The target was a phospholipase from Actinomycetota, or possibly one domain of it. Its site was a largely acidic surface of strands and adjoining loops, and the binder was a 115-residue nanobody. Every structure and outcome described here was computed, and none was measured.

Target sequence: MTPNHHHSTVARPEHVMLDLGPGVGALVLHTGADLHGVEIEISPAGSDAERSHKQVHERPVAGRPLYGAVFDRLPAGEYTLWLDDRPLRRKVAVAGAAVTDISIKEAQQ

Starting nanobody: QVQLVESGGALVQPGGSLRLSCAASGFTISTATLRWYRQAPGKEREWVAGMNVGKGSISYEDSVKGRFTISRDDARNTVYLQMNSLKPEDTAVYYCNVYLGRDYWGQGTQVTVSS

Computed backbone of the complex, before any changes:
């Protein structure tokens, strides 16, 4: 248990039952505190209108707050991440049975 | 109820200009994120431009940047897409979209760029 859990509304990765399978993965976008509460969107490559939406939540890790948006149960494939209604990064690969971690710094490159 | 009605689509020659309108009802556009998409035959809808009113930001897909301009008229509750220097690859049905806990779409307006 982390000492600062009392304000988190997002299940932590280690406490979330992720339904991963051979063709189903998840993606975590890591951010700074400046994006706390900001809505991030994801869509399958080639399908810009099929958006899923998740807010950036605070999660305590080793006694310090980290921030991220979690997209689970993603069919394996490539995705576009959206921030402020513009592409943050296209062609983000999500592998089945795995969690893909990407930082906002890496996504912006 | 939430409605979006696109208009202004037409046949135009390459290099021409066209202004699309998206009349909104059932919500106030000044508090929403408004988007334009387009769908060419045999393709999925692709994002073209967006206006995030809460953040004060406007963004465009790379292929239309510098040629298309999104704007709004709050008094008419209407969003516009000014399209300049039109090319044949801009031929598509253009859709207005808003996200208010779910996506709402208009019926679309046809733009055809052809000699």
């Amino acid at each position: 248990m982390t000492p600062n859990h009392h304000h988190s509304t997002v299940a932590r990765p280690e406490h979330v039952m992720l339904d991963l399978g051979p063709g189903v993965g998840a993606l975590v976008l890591h951010t700074g505190a400046d994006l706390h509460g900001v809505e991030i969107e994801i869509s399958p490559a080639g399908s810009d209108a099929e958006r899923s939406h998740k807010q950036v939540h605070e999660r305590p890790v080793a006694g310090r707050p980290l921030y991220g948006a979690v997209f689970d149960r993603l069919p394996a494939g490539e995705y576009t991440l959206w921030l402020d209604d513009r592409p943050l990064r296209r062609k983000v690969a999500v592998a089945g049975a795995a969690v893909t971690d990407i930082s906002i710094k890496e996504a912006q490159q | 109820q939430v409605q979006l009605v696109e208009s202004g689509g037409a046949l135009v020659q390459p290099g021409g200009s066209l202004r699309l309108s998206c009349a909104a009802s059932g919500f106030t556009i000044s508090t929403a994120t408004l988007r334009w998409y387009r769908q060419a035959p045999g393709k999925e809808r692709e994002w073209v431009a967006g206006m995030n009113v809460g953040k004060g930001s406007i963004s465009y897909e790379d292929s239309v940047k510098g040629r298309f301009t999104i704007s709004r008229d709050d008094a008419r509750n209407t969003v516009y897409l000014q399209m300049n220097s039109l090319k044949p690859e801009d031929t598509a049905v253009y859709y207005c979209n808003v996200y208010l806990g779910r996506d709402y779409w208009g019926q679309g307006t046809q733009v055809t760029v052809s000699s």

Residues are numbered sequentially along each chain, without an antibody numbering scheme. In the starting model, binder R35 formed salt bridges with target E41 and D85. The nanobody's framework residues Y37, R45, W47 and W105 lay against the target's D48–A49 loop, with W47 also reaching target W82, R86 and P87. Each step changed the reference, meaning the best design so far.

## Step 1

The binder changes L34->Y, R35->E, S57->N and Y99->R together decreased predicted affinity sharply. No reliable pose emerged. Glutamate at 35 reversed the charge facing target E41 and D85, plausibly turning attraction into repulsion, although the other changes may share the blame.

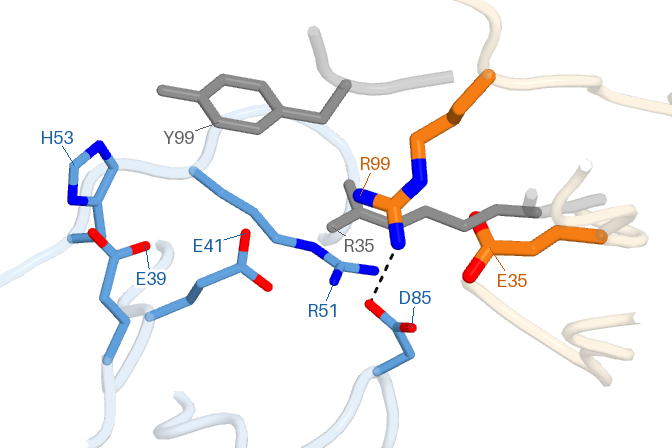
Binder R35->E and Y99->R with target E39, E41, R51, H53 and D85; close-ups show old side chains gray, new ones orange and target residues blue. Throughout, dashed lines are the polar contacts of just the one model drawn; the text goes by what most predictions agree on, which may be fewer bonds.

## Step 2

Combining N52->L, S57->V, S59->G and Y99->V was predicted to be highly damaging. The complex could not be modelled with confidence. In CDR2, binder N52 and S57 had only grazed target D84, while S59 had hydrogen-bonded to the backbone of target D85. All three lost their polar side chains.

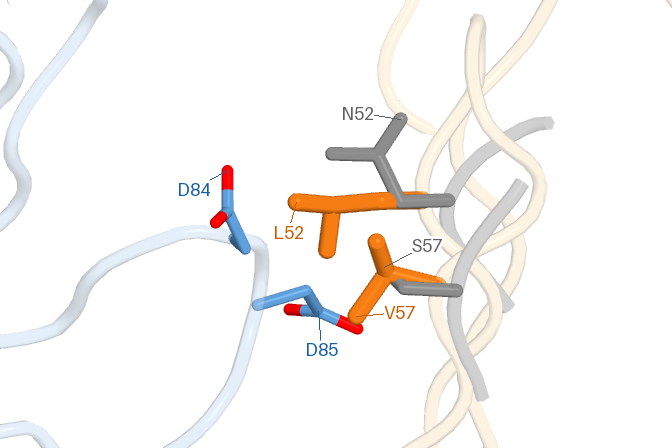
S57->V and N52->L, laid onto the reference pose, with target D84 and D85.

## Step 3

With T33->V, N52->G, K55->R and D103->R, predicted affinity fell steeply. Binder T33 had rested against target D85 and K55 against target D84. The variant had no dependable pose, so contacts could not explain why added positive charge failed to help on an acidic site.

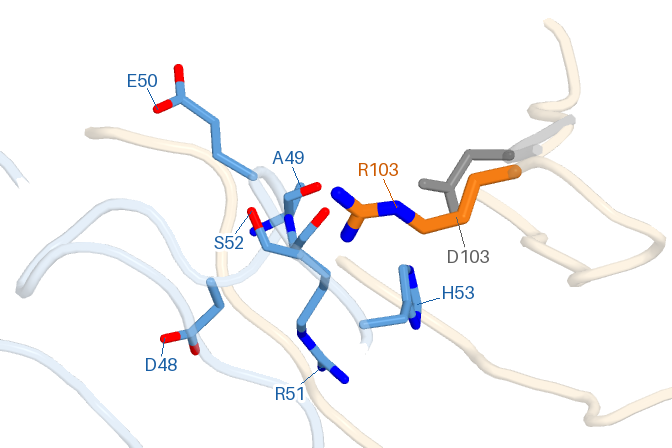
D103->R, laid onto the reference pose, with the target stretch from D48 to H53.

## Step 4

S59->G alone was predicted to be severely damaging. Serine's hydrogen bond to the target D85 backbone gave way to an uncertain pose. Glycine has no side chain and loosens the backbone, and either effect could have unsettled CDR2.

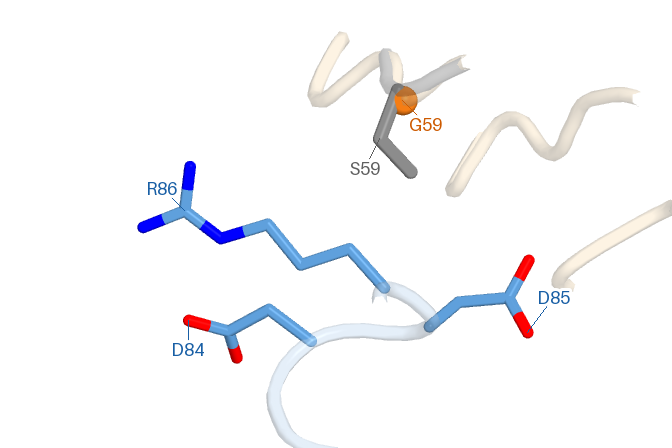
S59->G, laid onto the reference pose, with target D84, D85 and R86.

## Step 5

S59->N increased predicted affinity. Where serine had bonded to the backbone of target D85, asparagine bonded to that of D84 and also lay against target R86. Its longer, neutral amide probably kept a polar anchor while covering more surface. This design became the reference.

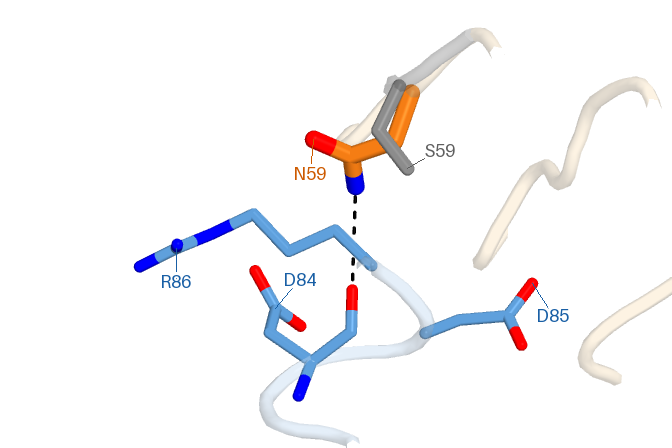
S59->N with target D84, D85 and R86.

## Step 6

R35->E, N59->L and Y99->H brought a large decrease in predicted affinity. No convincing pose remained. Binder position 35 again presented an acid to the target's acids, and leucine, though similar in size to asparagine, had no side-chain group to bond with the target D84 backbone.

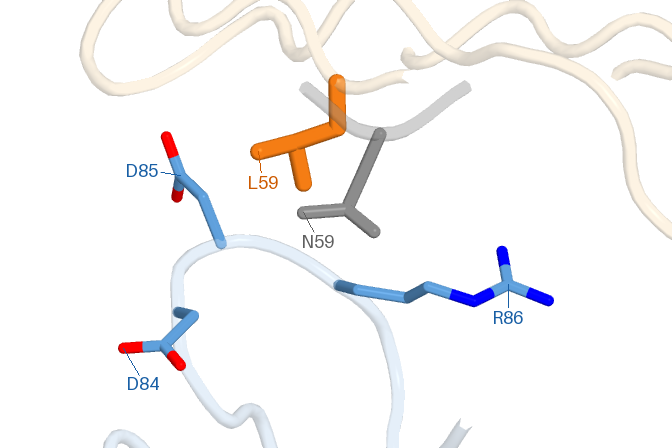
N59->L with target D84, D85 and R86.

## Step 7

The set T33->Y, G50->S and N59->D was predicted to be very damaging. The binder's placement became uncertain. Aspartate resembles asparagine but cannot donate a hydrogen bond, and its charge may have been unwelcome beside target D84 and D85. Extra bulk at binder positions 33 and 50 could also have mattered.

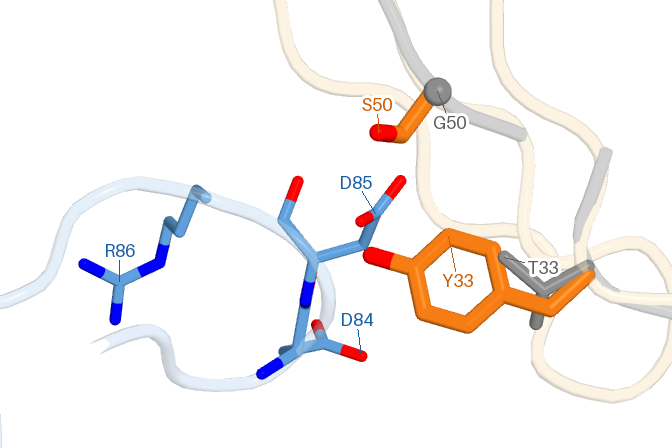
T33->Y and G50->S, laid onto the reference pose, with target D84, D85 and R86.

## Step 8

Predicted affinity dropped far below the reference after R35->S, G50->P, K55->N and S57->N. There was no trustworthy pose. Serine could not replace arginine's salt bridges to target E41 and D85, and proline may have strained the start of CDR2.

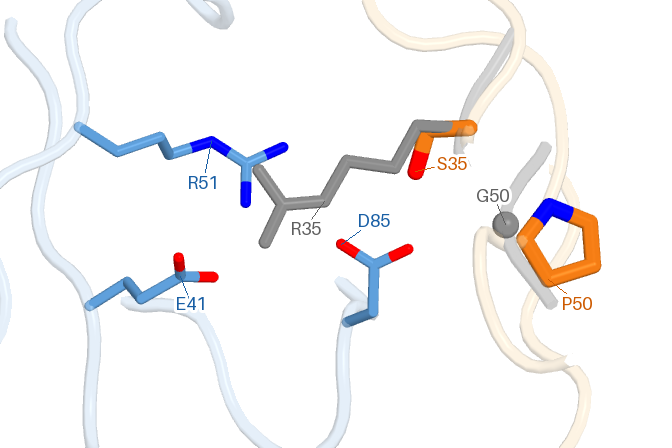
R35->S and G50->P, laid onto the reference pose, with target E41, R51 and D85.

## Step 9

On its own, R35->T decreased predicted affinity greatly. The pose became unreliable, and this time the loss could be assigned to one position. Arginine's long, positive side chain had joined target E41 and D85, a benefit that apparently outweighed its closeness to the like-charged target R51. Threonine is short and neutral.

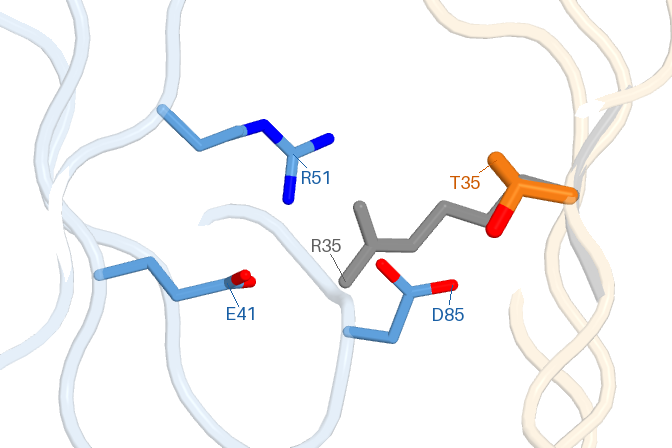
R35->T, laid onto the reference pose, with target E41, R51 and D85.

## Step 10

Together, T33->S, R35->N, N59->G and D103->S were predicted to be strongly damaging. No clear pose was found. The variant gave up both the salt bridges of binder R35 and the amide at 59, echoing the single changes of steps 9 and 4.

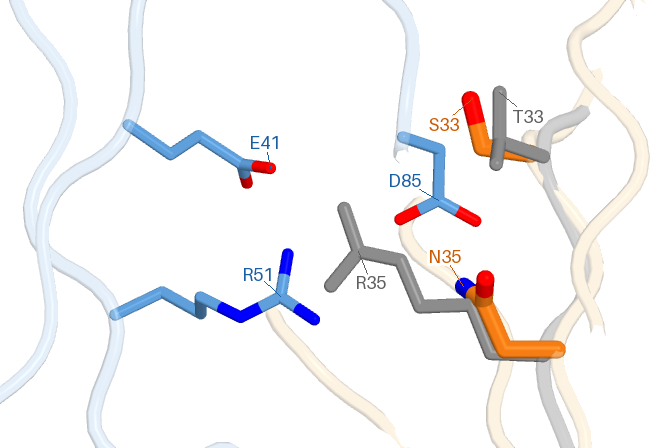
R35->N and T33->S, laid onto the reference pose, with target E41, R51 and D85.

## Step 11

R35->Y, S57->N and Y99->M lowered predicted affinity by a wide margin. The model settled on no credible pose. Tyrosine offered length at 35 but no charge for target E41 and D85, while methionine replaced the CDR3 ring that had leaned on target H53.

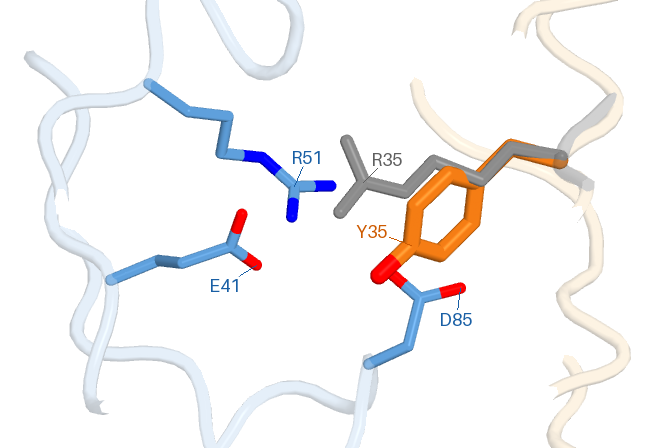
R35->Y, laid onto the reference pose, with target E41, R51 and D85.

## Step 12

T33->L, K55->I, S57->Y and N59->S were predicted to be heavily damaging. The pose was again in doubt. Serine at 59 had supported the starting complex, so suspicion also fell on the more hydrophobic side chains introduced near target D84 and D85.

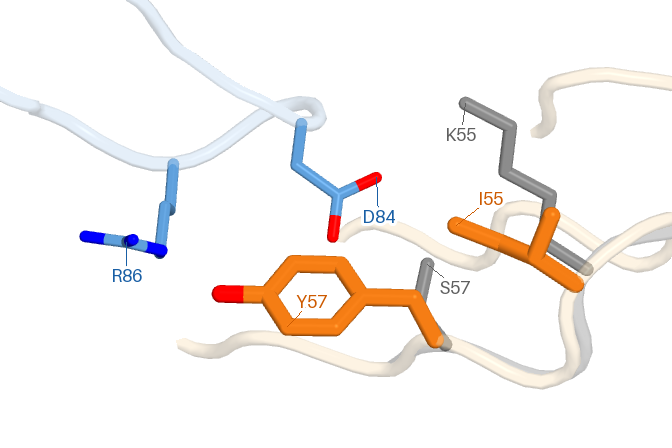
K55->I and S57->Y, laid onto the reference pose, with target D84 and R86.

## Step 13

The single change S57->V decreased predicted affinity. Serine and valine both merely brushed target D84, so the contacts did not explain the loss.

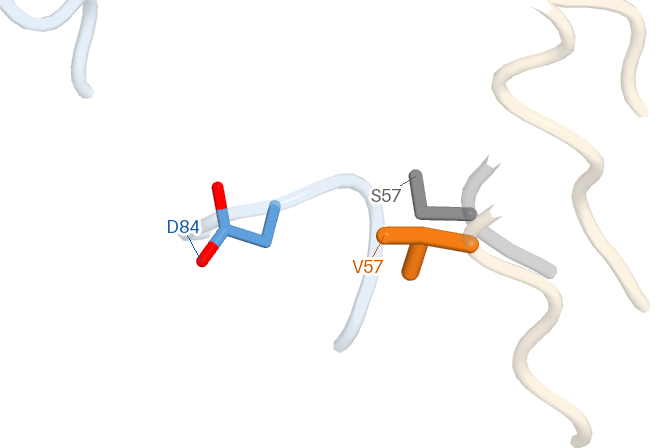
S57->V with target D84.

## Step 14

T33->K, K55->R and D103->E were predicted to be advantageous. In CDR1, position 33 traded its contact with target D85 for a salt bridge to target E39. Binder K55 had scarcely reached target D84, whereas arginine formed a salt bridge with it and lay against target V38. Binder E103 hydrogen-bonded to target H53 but sat near the like-charged E41. Binder W47 and S57 also settled against target D85 and D84, respectively.

Better charge pairing was the likely benefit, though no one change could claim it, and K55->R had also appeared in step 3. All three were carried into the new reference.

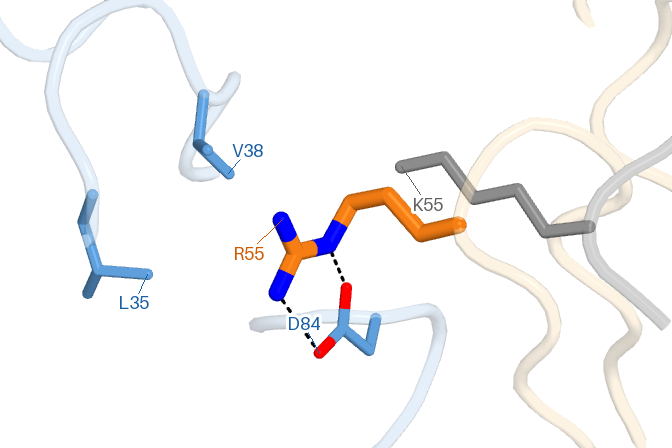
K55->R with target L35, V38 and D84.

## Step 15

K33->L caused a steep decrease in predicted affinity. Leucine could not form lysine's salt bridge with target E39, and no reliable pose survived. Since threonine had supported a pose earlier, placing a hydrophobic group among acids may have added to the cost.

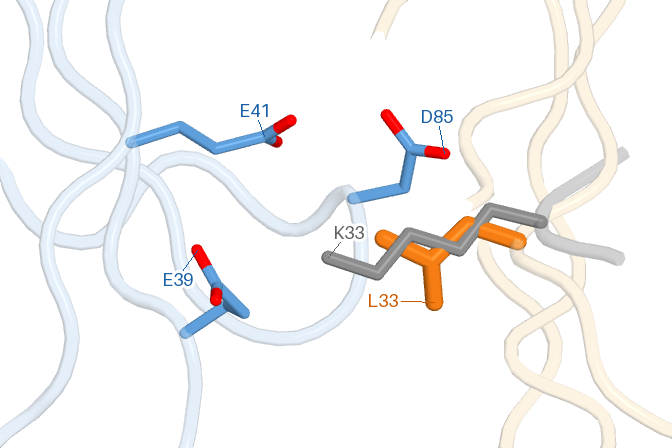
K33->L with target E39, E41 and D85.

## Step 16

The combination I29->F, R35->T and Y99->R was predicted to be very damaging. Binder R99 left tyrosine's contact with target H53 and took over the salt bridges to target E41 and D85, while T35 hydrogen-bonded to D85. Position 29 remained out of contact. However, binder K33 lost target E39, R55 lost target V38, and S57 no longer rested on target D84. Supplying the arginine from CDR3 may have shifted the binder away from these partners.

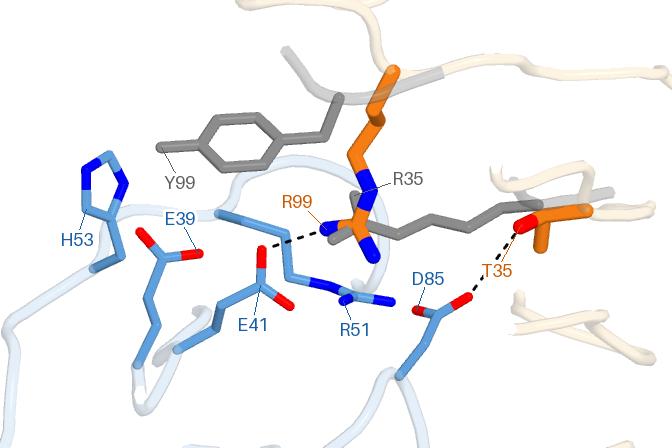
Y99->R and R35->T with target E39, E41, R51, H53 and D85.

## Step 17

R55->Y decreased predicted affinity markedly. Arginine had touched target V38 and paired with D84, but tyrosine made no lasting contact, and binder S57 also slipped off D84. A rigid, neutral ring seemed a poor substitute for a flexible, positive side chain.

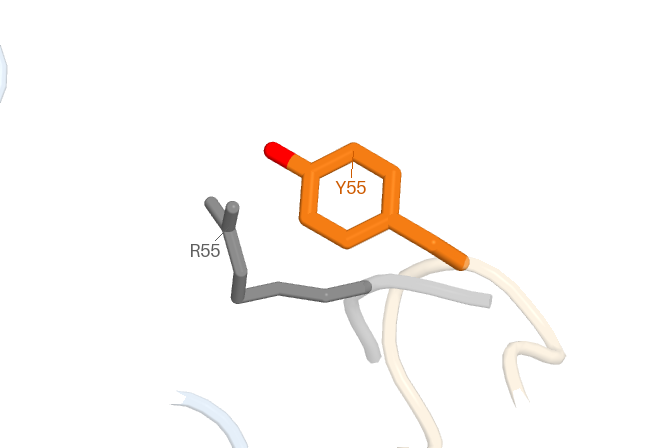
R55->Y, with the old binder laid onto the new pose and no target residue close enough to draw.

## Step 18

With I29->F, S57->V, Y99->R and R102->D, predicted affinity increased. Binder R99 kept tyrosine's contact with target H53 and added salt bridges to target E39 and E41. Unlike in step 16, R35 was still present, so the arginines could plausibly work side by side.

Binder V57 lay against target D84 without serine's backbone hydrogen bond, while binder N52 and W47 gained hydrogen bonds to target D84 and D85, respectively. W47 lost touch with target R86, and binder E103 lost both its bond to target H53 and its unfavorable proximity to E41. Positions 29 and 102 made no steady contact before or after.

R99 was the most visible gain, but no change was isolated, and S57->V alone had been predicted to be damaging in an earlier reference. All four were kept.

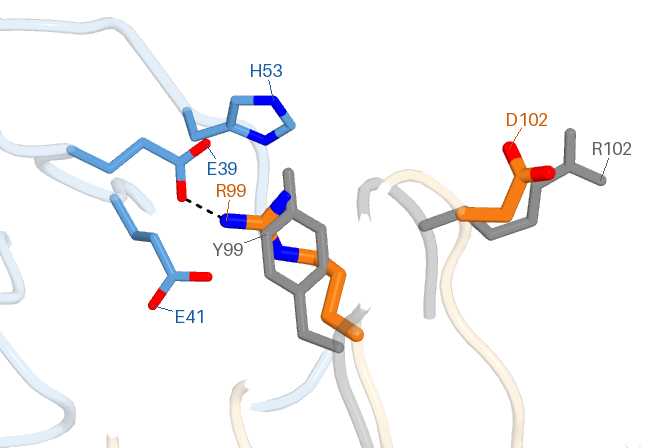
Y99->R and R102->D with target E39, E41 and H53.

## The resulting design

The best design was that of step 18, carrying I29->F, T33->K, K55->R, S57->V, S59->N, Y99->R, R102->D and D103->E. Its predicted affinity was far above that of the start, and its interface was modelled with confidence.

Final nanobody: QVQLVESGGALVQPGGSLRLSCAASGFTFSTAKLRWYRQAPGKEREWVAGMNVGRGVINYEDSVKGRFTISRDDARNTVYLQMNSLKPEDTAVYYCNVRLGDEYWGQGTQVTVSS

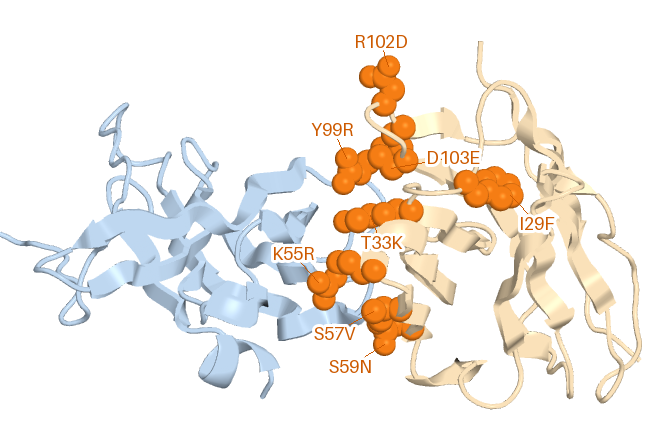
The whole final complex, with the target pale blue, the binder pale orange and side chains differing from the start as orange spheres.

## What the target wants

The predictions favored long, positive side chains aimed at the target's acids: binder R35 at E41 and D85, K33 at E39, and R55 at D84. Single changes supported each of these. Binder R99, facing target E39 and E41, looked useful alongside R35, though it was tested only in combinations. Position 59 favored a neutral hydrogen-bond donor, with asparagine ahead of serine. The framework residues Y37, R45, W47 and W105 formed the rest of the core interface but were never varied.

The predictions argued against removing or reversing the charge at binder position 35, and against leucine at 33, tyrosine at 55 or glycine at 59. Positive charge by itself was not enough, and appeared to help when it reached a target acid while leaving the existing salt bridges in place.